The target is the flavodoxin domain-containing protein from Lactococcus.

Target sequence: MNTLIAYAGKTGNTTKCARRLAIRLKNVTLIDLNVEEVSPKDFDAVIVASPVYSHKFERSVQIFLRTYQNILENKLFAAFVTMV

Starting minibinder sequence: MTLAEVLRHLADVLERTAERAEERGSRARASITLVDDDGEPVPIYAQGRDPEKIRELARVILEEAEELEAS

The two are predicted to dock like this:
């Protein structure tokens, strides 16, 4: 299963969580959305991790989700919040 | 609320997604929004079509949650 883990690296906790998950999954591409752009098109599964500010996902995560919503609708997709 | 607790809820949401996909024979979704001690929302969302692949992801996420609790 070819997996994209896309996260917002503004906090160290989000980065640590994303890295830990990447080690446990095989065939993973790990992308910090504050550093790089990525299309989810060629991945079988997409995981998004974000901190929450003022009841919203981090801005780079929001942009990613909005930009690729039509692609993501047809994929194995999960999104969750990282804390602290 | 700990990262391990968030990951356990994500694994559960993925399992519910897999169950719904099996029942429907098609794409399904599940979500929950938890509230942490500070009143901040903790949304968790999943969707997918293939129950076997969804459960594979759920298993890996649950294993990570268990590892976090053990350390």
């Amino acid at each position: 299963m070819n997996t994209l883990i896309a996260y917002a690296g503004k906090t160290g906790n989000t980065t640590k969580c994303a890295r830990r998950l990447a080690i446990r999954l095989k065939n993973v591409t790990l992308i910090d959305l504050n550093v790089e752009e990525v299309s989810p098109k060629d991945f079988d599964a997409v995981i998004v991790a974000s901190p929450v500010y003022s009841h919203k996902f981090e801005r780079s995560v929001q942009i990613f989700l909005r930009t690729y919503q039509n692609i993501l609708e047809n994929k194995l997709f999960a999104a969750f919040v990282t804390m602290v | 609320m700990t990262l391990a607790e968030v990951l356990r809820h994500l694994a559960d949401v993925l399992e519910r997604t897999a169950e719904r996909a099996e029942e429907r024979g098609s794409r399904a979704r599940a979500s929950i929004t938890l509230v942490d001690d500070d009143g901040e929302p903790v949304p968790i969302y999943a969707q997918g079509r293939d129950p076997e692949k969804i459960r594979e992801l759920a298993r890996v996420i649950l294993e990570e949650a268990e590892e976090l609790e053990a350390s």

All structures and binding outcomes here are predicted by a model, and none has been measured in an assay.

Round 1. With the starting design as the reference, the best design so far, what does L10K do in the binder's first helix?

Prediction: It is severely damaging, and the reference stays. Leu10 rests against the target's Phe80, whereas the lysine variant cannot be placed reliably on the target. A charged side chain probably suits this hydrophobic spot poorly.

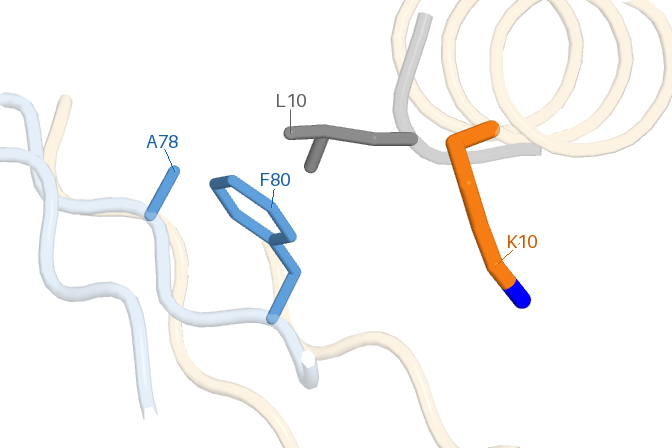
L10K laid onto the reference pose near target Ala78 and Phe80, with the old side chain gray, the new one orange and target residues blue. Only one of the repeated predictions is pictured each time, with dashes for its possible hydrogen bonds; the discussion ignores those that don't recur across predictions.

Round 2. What happens with Q47A in the second strand, plus E64H and E67Q in the second helix?

Prediction: The set is expected to be highly damaging and is dropped. Binder Gln47 hydrogen-bonds to the backbone of target Leu72, Glu73 and Lys75. Binder Glu64 forms salt bridges with target Arg20 and Arg24, which Glu67 only grazes. No convincing complex emerges for the variant, plausibly because it gives up both polar anchors, though no single substitution can be blamed.

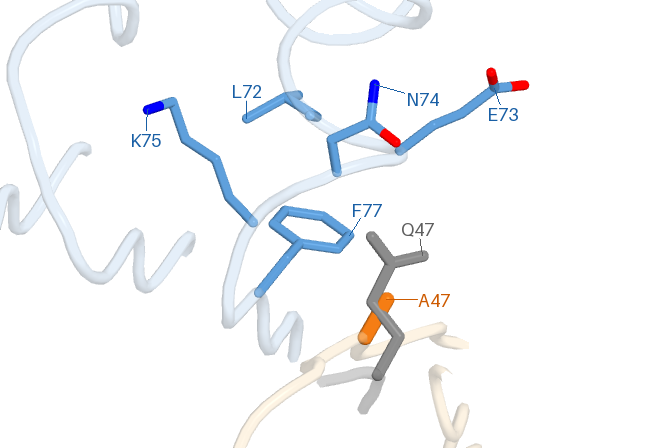
Q47A laid onto the reference pose, with target Leu72, Glu73, Lys75 and Phe77.

Round 3. How does I61V, in the second helix, fare?

Prediction: It is advantageous, and this variant becomes the reference. Valine is one carbon smaller than isoleucine, and both merely brush the target's Leu21. Elsewhere, binder Arg27 gains a salt bridge to target Glu73, while binder Leu57 loses contact with target Leu25. The contacts at the substituted position do not explain the gain.

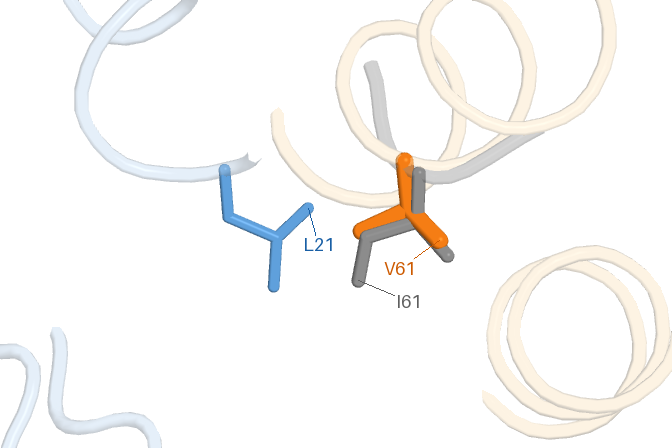
I61V beside target Leu21.

Round 4. What follows when E64K reverses a charge on the second helix?

Prediction: The result is very damaging, so glutamate stays. Binder Glu64 lies against target Arg20, Leu21 and Arg24 and pairs with both arginines. With lysine, the model finds no dependable binding arrangement, likely because attraction has turned into repulsion.

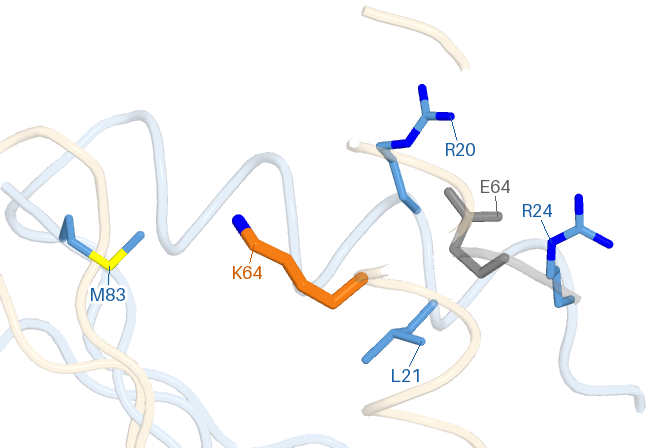
E64K laid onto the reference pose, with target Arg20, Leu21 and Arg24.

Round 5. What about a small, neutral residue there, with E64S?

Prediction: This is damaging, though less so than lysine, and is not kept. Serine hardly reaches target Arg20, Leu21 and Arg24, and the missing salt bridges are the likely cost. Binder Val61 now settles against target Leu21, but binder Arg27 loses its bridge to target Glu73.

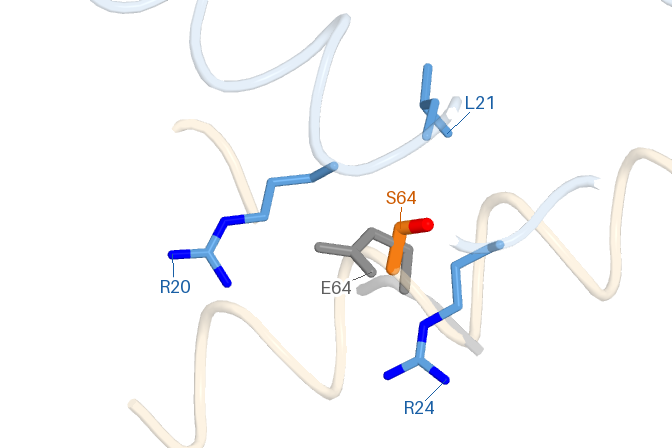
E64S with target Arg20, Leu21 and Arg24.

Round 6. How does the design respond to D36I in the first strand?

Prediction: The substitution is strongly damaging, and the reference holds. Asp36 only skims the target's Met83, and isoleucine makes no lasting target contact. Contact with target His55 passes from binder Pro41 to Glu40. These small shifts leave so large a loss unexplained.

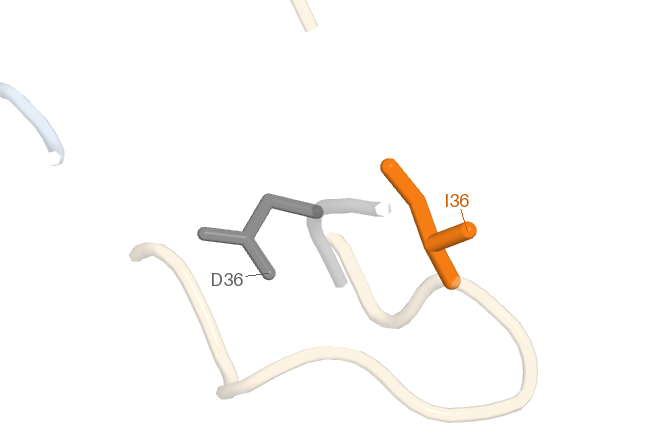
D36I with the old binder laid onto the new pose and no target residue close enough to draw.

Round 7. What comes of L3A and V6I in the first helix, together with R27F in a loop?

Prediction: The combination is computed to be advantageous, and all three enter the reference. Leu3 touched target Cys17, whereas Ala3 meets target Lys16. Val6 lay against target Phe80 and Met83; the larger Ile6 keeps Phe80 and trades Met83 for Asn13 and Cys17. Phe27 rests on target Asn74, giving up arginine's hydrogen bond and salt bridge to target Glu73.

Among other gains and losses, binder Met1 adds a backbone hydrogen bond to target Asn13, and binder Leu7 leaves target Phe80. The first helix may sit better overall, but the credit belongs to the set.

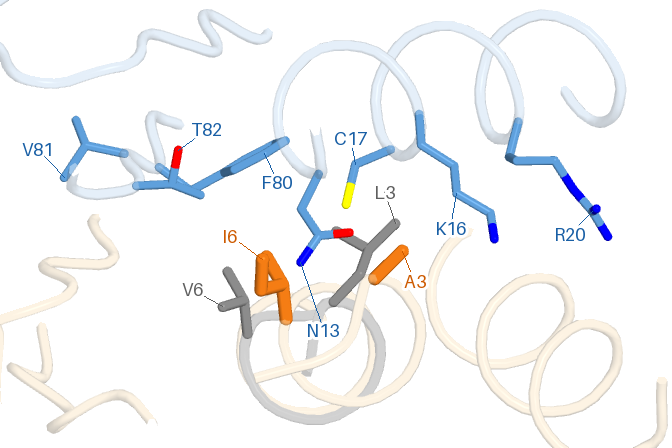
V6I and L3A with target Asn13, Lys16, Cys17 and Phe80.

Round 8. What is the effect of T2S, in the binder's opening loop?

Prediction: It is tolerated, with no clear change, and is not carried forward. Both side chains make only glancing contact with target Asn13, so threonine's extra methyl group seems to contribute little.

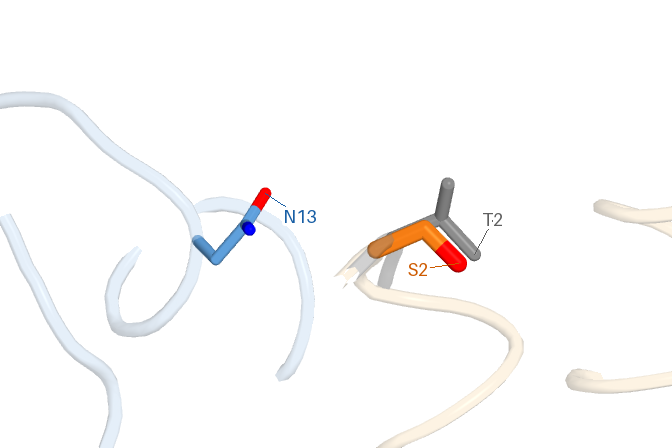
T2S beside target Asn13.

Round 9. How do L10F and L14I in the first helix fare alongside E67F in the second?

Prediction: They are tolerated but bring no advantage, leaving the reference as it is. Phe10 retains leucine's contact with target Phe80 and adds target Ile47, Ala78 and Ala79. Ile14 and Phe67 firm up faint contacts with target Ala78 and Arg20, respectively. Losses may offset this extra packing: binder Ile6 leaves target Cys17, binder Ile44 leaves target Phe80, and binder Glu63 loses its salt bridge to target Arg24.

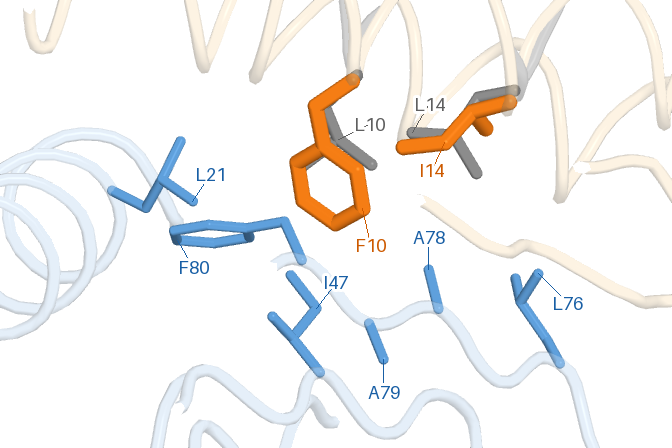
L10F and L14I with target Ile47, Leu76, Ala78, Ala79 and Phe80.

Round 10. What if A3L and I6T in the first helix are joined by K53Q in the second?

Prediction: Modelled binding is about the same, so the set is tolerated but not adopted. Leu3 returns from target Lys16 to Cys17. The smaller, more polar Thr6 holds target Phe80 but lets go of Asn13 and Cys17, while Gln53 sits closer to target Met1 than lysine did. Binder Met1 loses its hydrogen bond to target Asn13, and binder Leu7 shifts from target Leu21 to Phe80. The exchanges appear to balance.

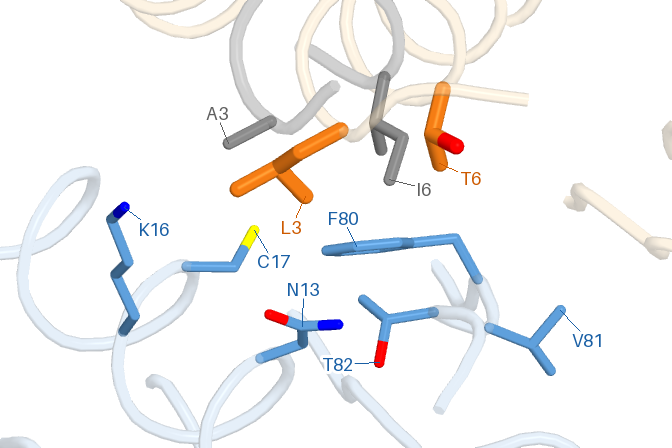
I6T and A3L with target Asn13, Lys16, Cys17 and Phe80.

Round 11. What does V60S do in the second helix?

Prediction: It proves advantageous in the model and gives a new reference. Val60 presses against target Arg24 and Leu25, which serine scarcely touches. However, binder Leu57 now reaches target Leu25, and binder Pro41 and Pro43 meet target Met83. Binder Ala46 and Glu64 lose contact with target Ala78 and Leu21, respectively. A smaller side chain may let the rest of the interface settle more favorably.

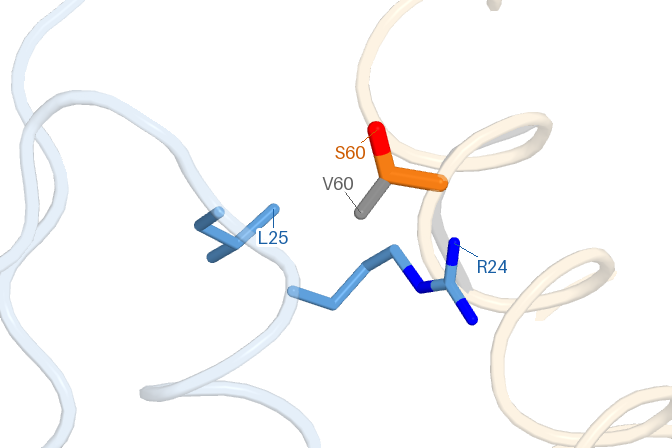
V60S with target Arg24 and Leu25.

Round 12. How does T2S behave in this new background?

Prediction: Once again it is tolerated without benefit, and Thr2 stays. Either residue in this loop just brushes target Asn13, suggesting that the position is peripheral.

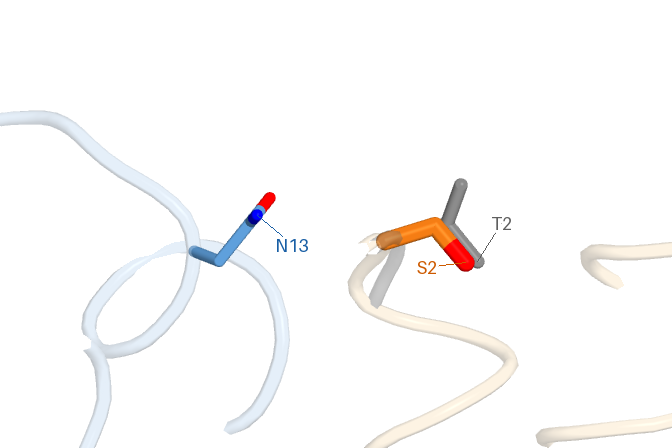
T2S near target Asn13.

Round 13. What happens with V61L in the second helix?

Prediction: The substitution is severely damaging, and valine is retained. Both residues contact target Leu21, but with leucine, binder Ala3, Pro43 and Ile44 lose their respective contacts with target Lys16, Met83 and Phe80. Since valine also outperformed isoleucine, space here may be tight enough for one extra carbon to disturb packing elsewhere.

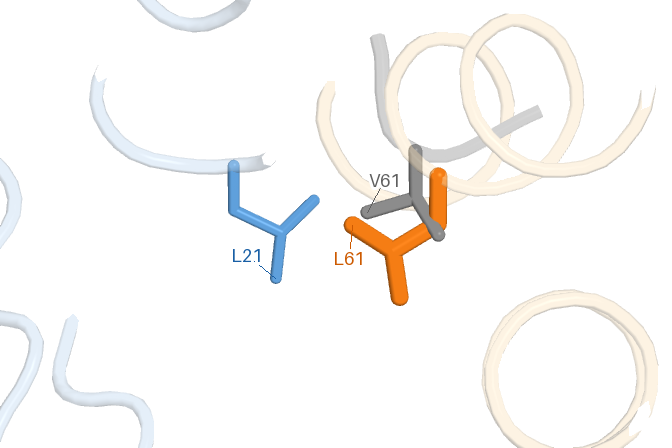
V61L beside target Leu21.

Round 14. How does E64N, which puts an amide on the second helix, turn out?

Prediction: It is expected to be very damaging and is set aside. Asparagine touches target Leu21 and Arg24, but being shorter and uncharged, it cannot reproduce glutamate's salt bridges to target Arg20 and Arg24. Those probably matter more than the packing it gains. Several other contacts shift, with binder Leu57 moving from target Leu25 to target Met1.

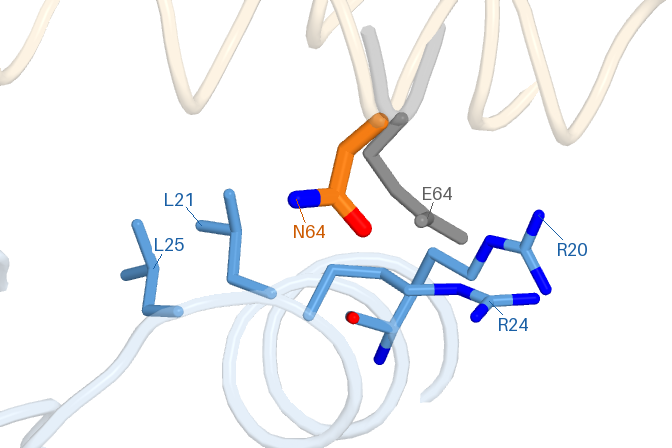
E64N with target Arg20, Leu21, Arg24 and Leu25.

Round 15. What results from Y45F in the second strand, with E64R and L68M in the second helix?

Prediction: Together they are highly damaging, and none is kept. Phe45 preserves tyrosine's contact with target Phe77 and its backbone pairing with target Ala79. Met68, like leucine, lies against target Arg20. Arg64 hydrogen-bonds to the backbone of target Arg20 and touches Arg20, Ile23 and Arg24, but both salt bridges are gone. Given E64K, charge reversal is the likeliest cause, although this round does not isolate it.

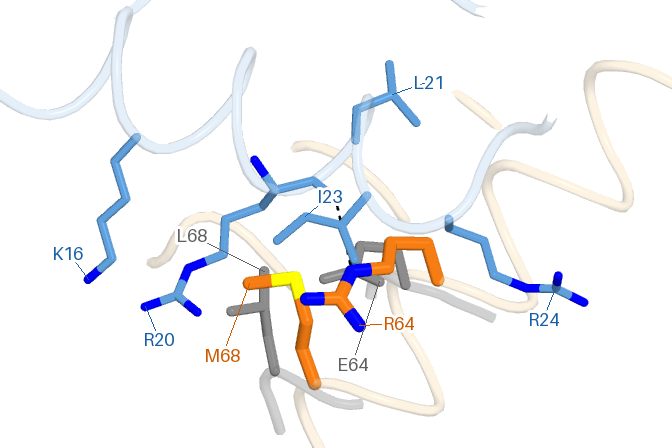
E64R and L68M with target Arg20, Ile23 and Arg24.

Round 16. What about L7M in the first helix, Q47G in the second strand and E64D in the second helix?

Prediction: This set is strongly damaging, so the reference stands. Binder Leu7 normally contacts target Cys17 and Leu21, Gln47 hydrogen-bonds to the backbone of target Leu72 and Lys75, and Glu64 bridges the two target arginines. The variant has no trustworthy bound structure to compare. Glycine removes a side chain and may loosen the strand, while aspartate keeps the charge with less reach, but their effects cannot be separated from each other or from methionine's.

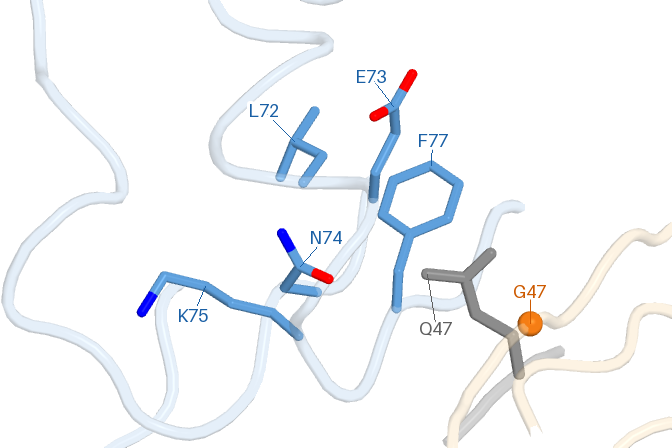
Q47G laid onto the reference pose, with target Leu72, Lys75 and Phe77.

Round 17. What does an aromatic ring on the second helix do, with E64F?

Prediction: It is severely damaging and is rejected. The model cannot settle on a placement for this binder. Phenylalanine offers ample packing surface but no charge, suggesting that bulk cannot replace glutamate's pairing with target Arg20 and Arg24.

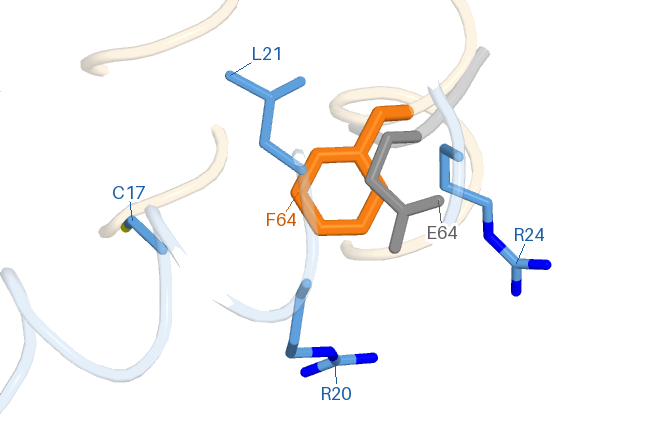
E64F laid onto the reference pose, with target Cys17, Arg20, Leu21 and Arg24.

The best design overall is the reference from round 11, carrying L3A, V6I, R27F, V60S and I61V. It is predicted to bind far better than the starting design, with a confidently modelled interface.

Final sequence: MTAAEILRHLADVLERTAERAEERGSFARASITLVDDDGEPVPIYAQGRDPEKIRELARSVLEEAEELEAS

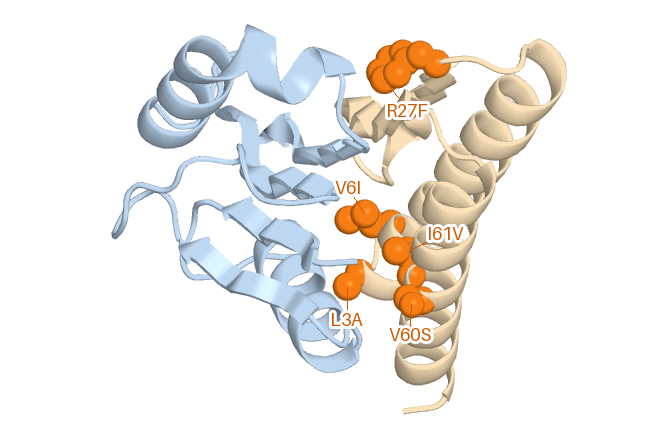
The whole final complex, with the target pale blue, the binder pale orange and side chains that differ from the start as orange spheres.

The predictions favor, most clearly, a glutamate at binder position 64 facing target Arg20 and Arg24, with binder Glu63 also pairing with Arg24. They also favor a strand, through binder Pro43, Tyr45 and Gln47, that pairs backbone to backbone with target Val81, Ala79 and Phe77. Gln47 adds further hydrogen bonds and seems worth keeping, although it was only ever replaced alongside Glu64.

Around these anchors, the favored design uses hydrophobic side chains. Binder Ile6, Leu7 and Leu10 cover target Cys17, Leu21 and Phe80, while binder Ile54 and Leu57 cover the patch around target Leu76. Small residues do best at binder positions 60 and 61, namely serine and valine, and Ala3, Ile6 and Phe27 are favored as a group.

In the binder, the predictions argue against a neutral or positive residue at 64, lysine at 10, leucine at 61 and isoleucine at 36. Added bulk offers no assured gain, since new contacts at one position can come with losses at another.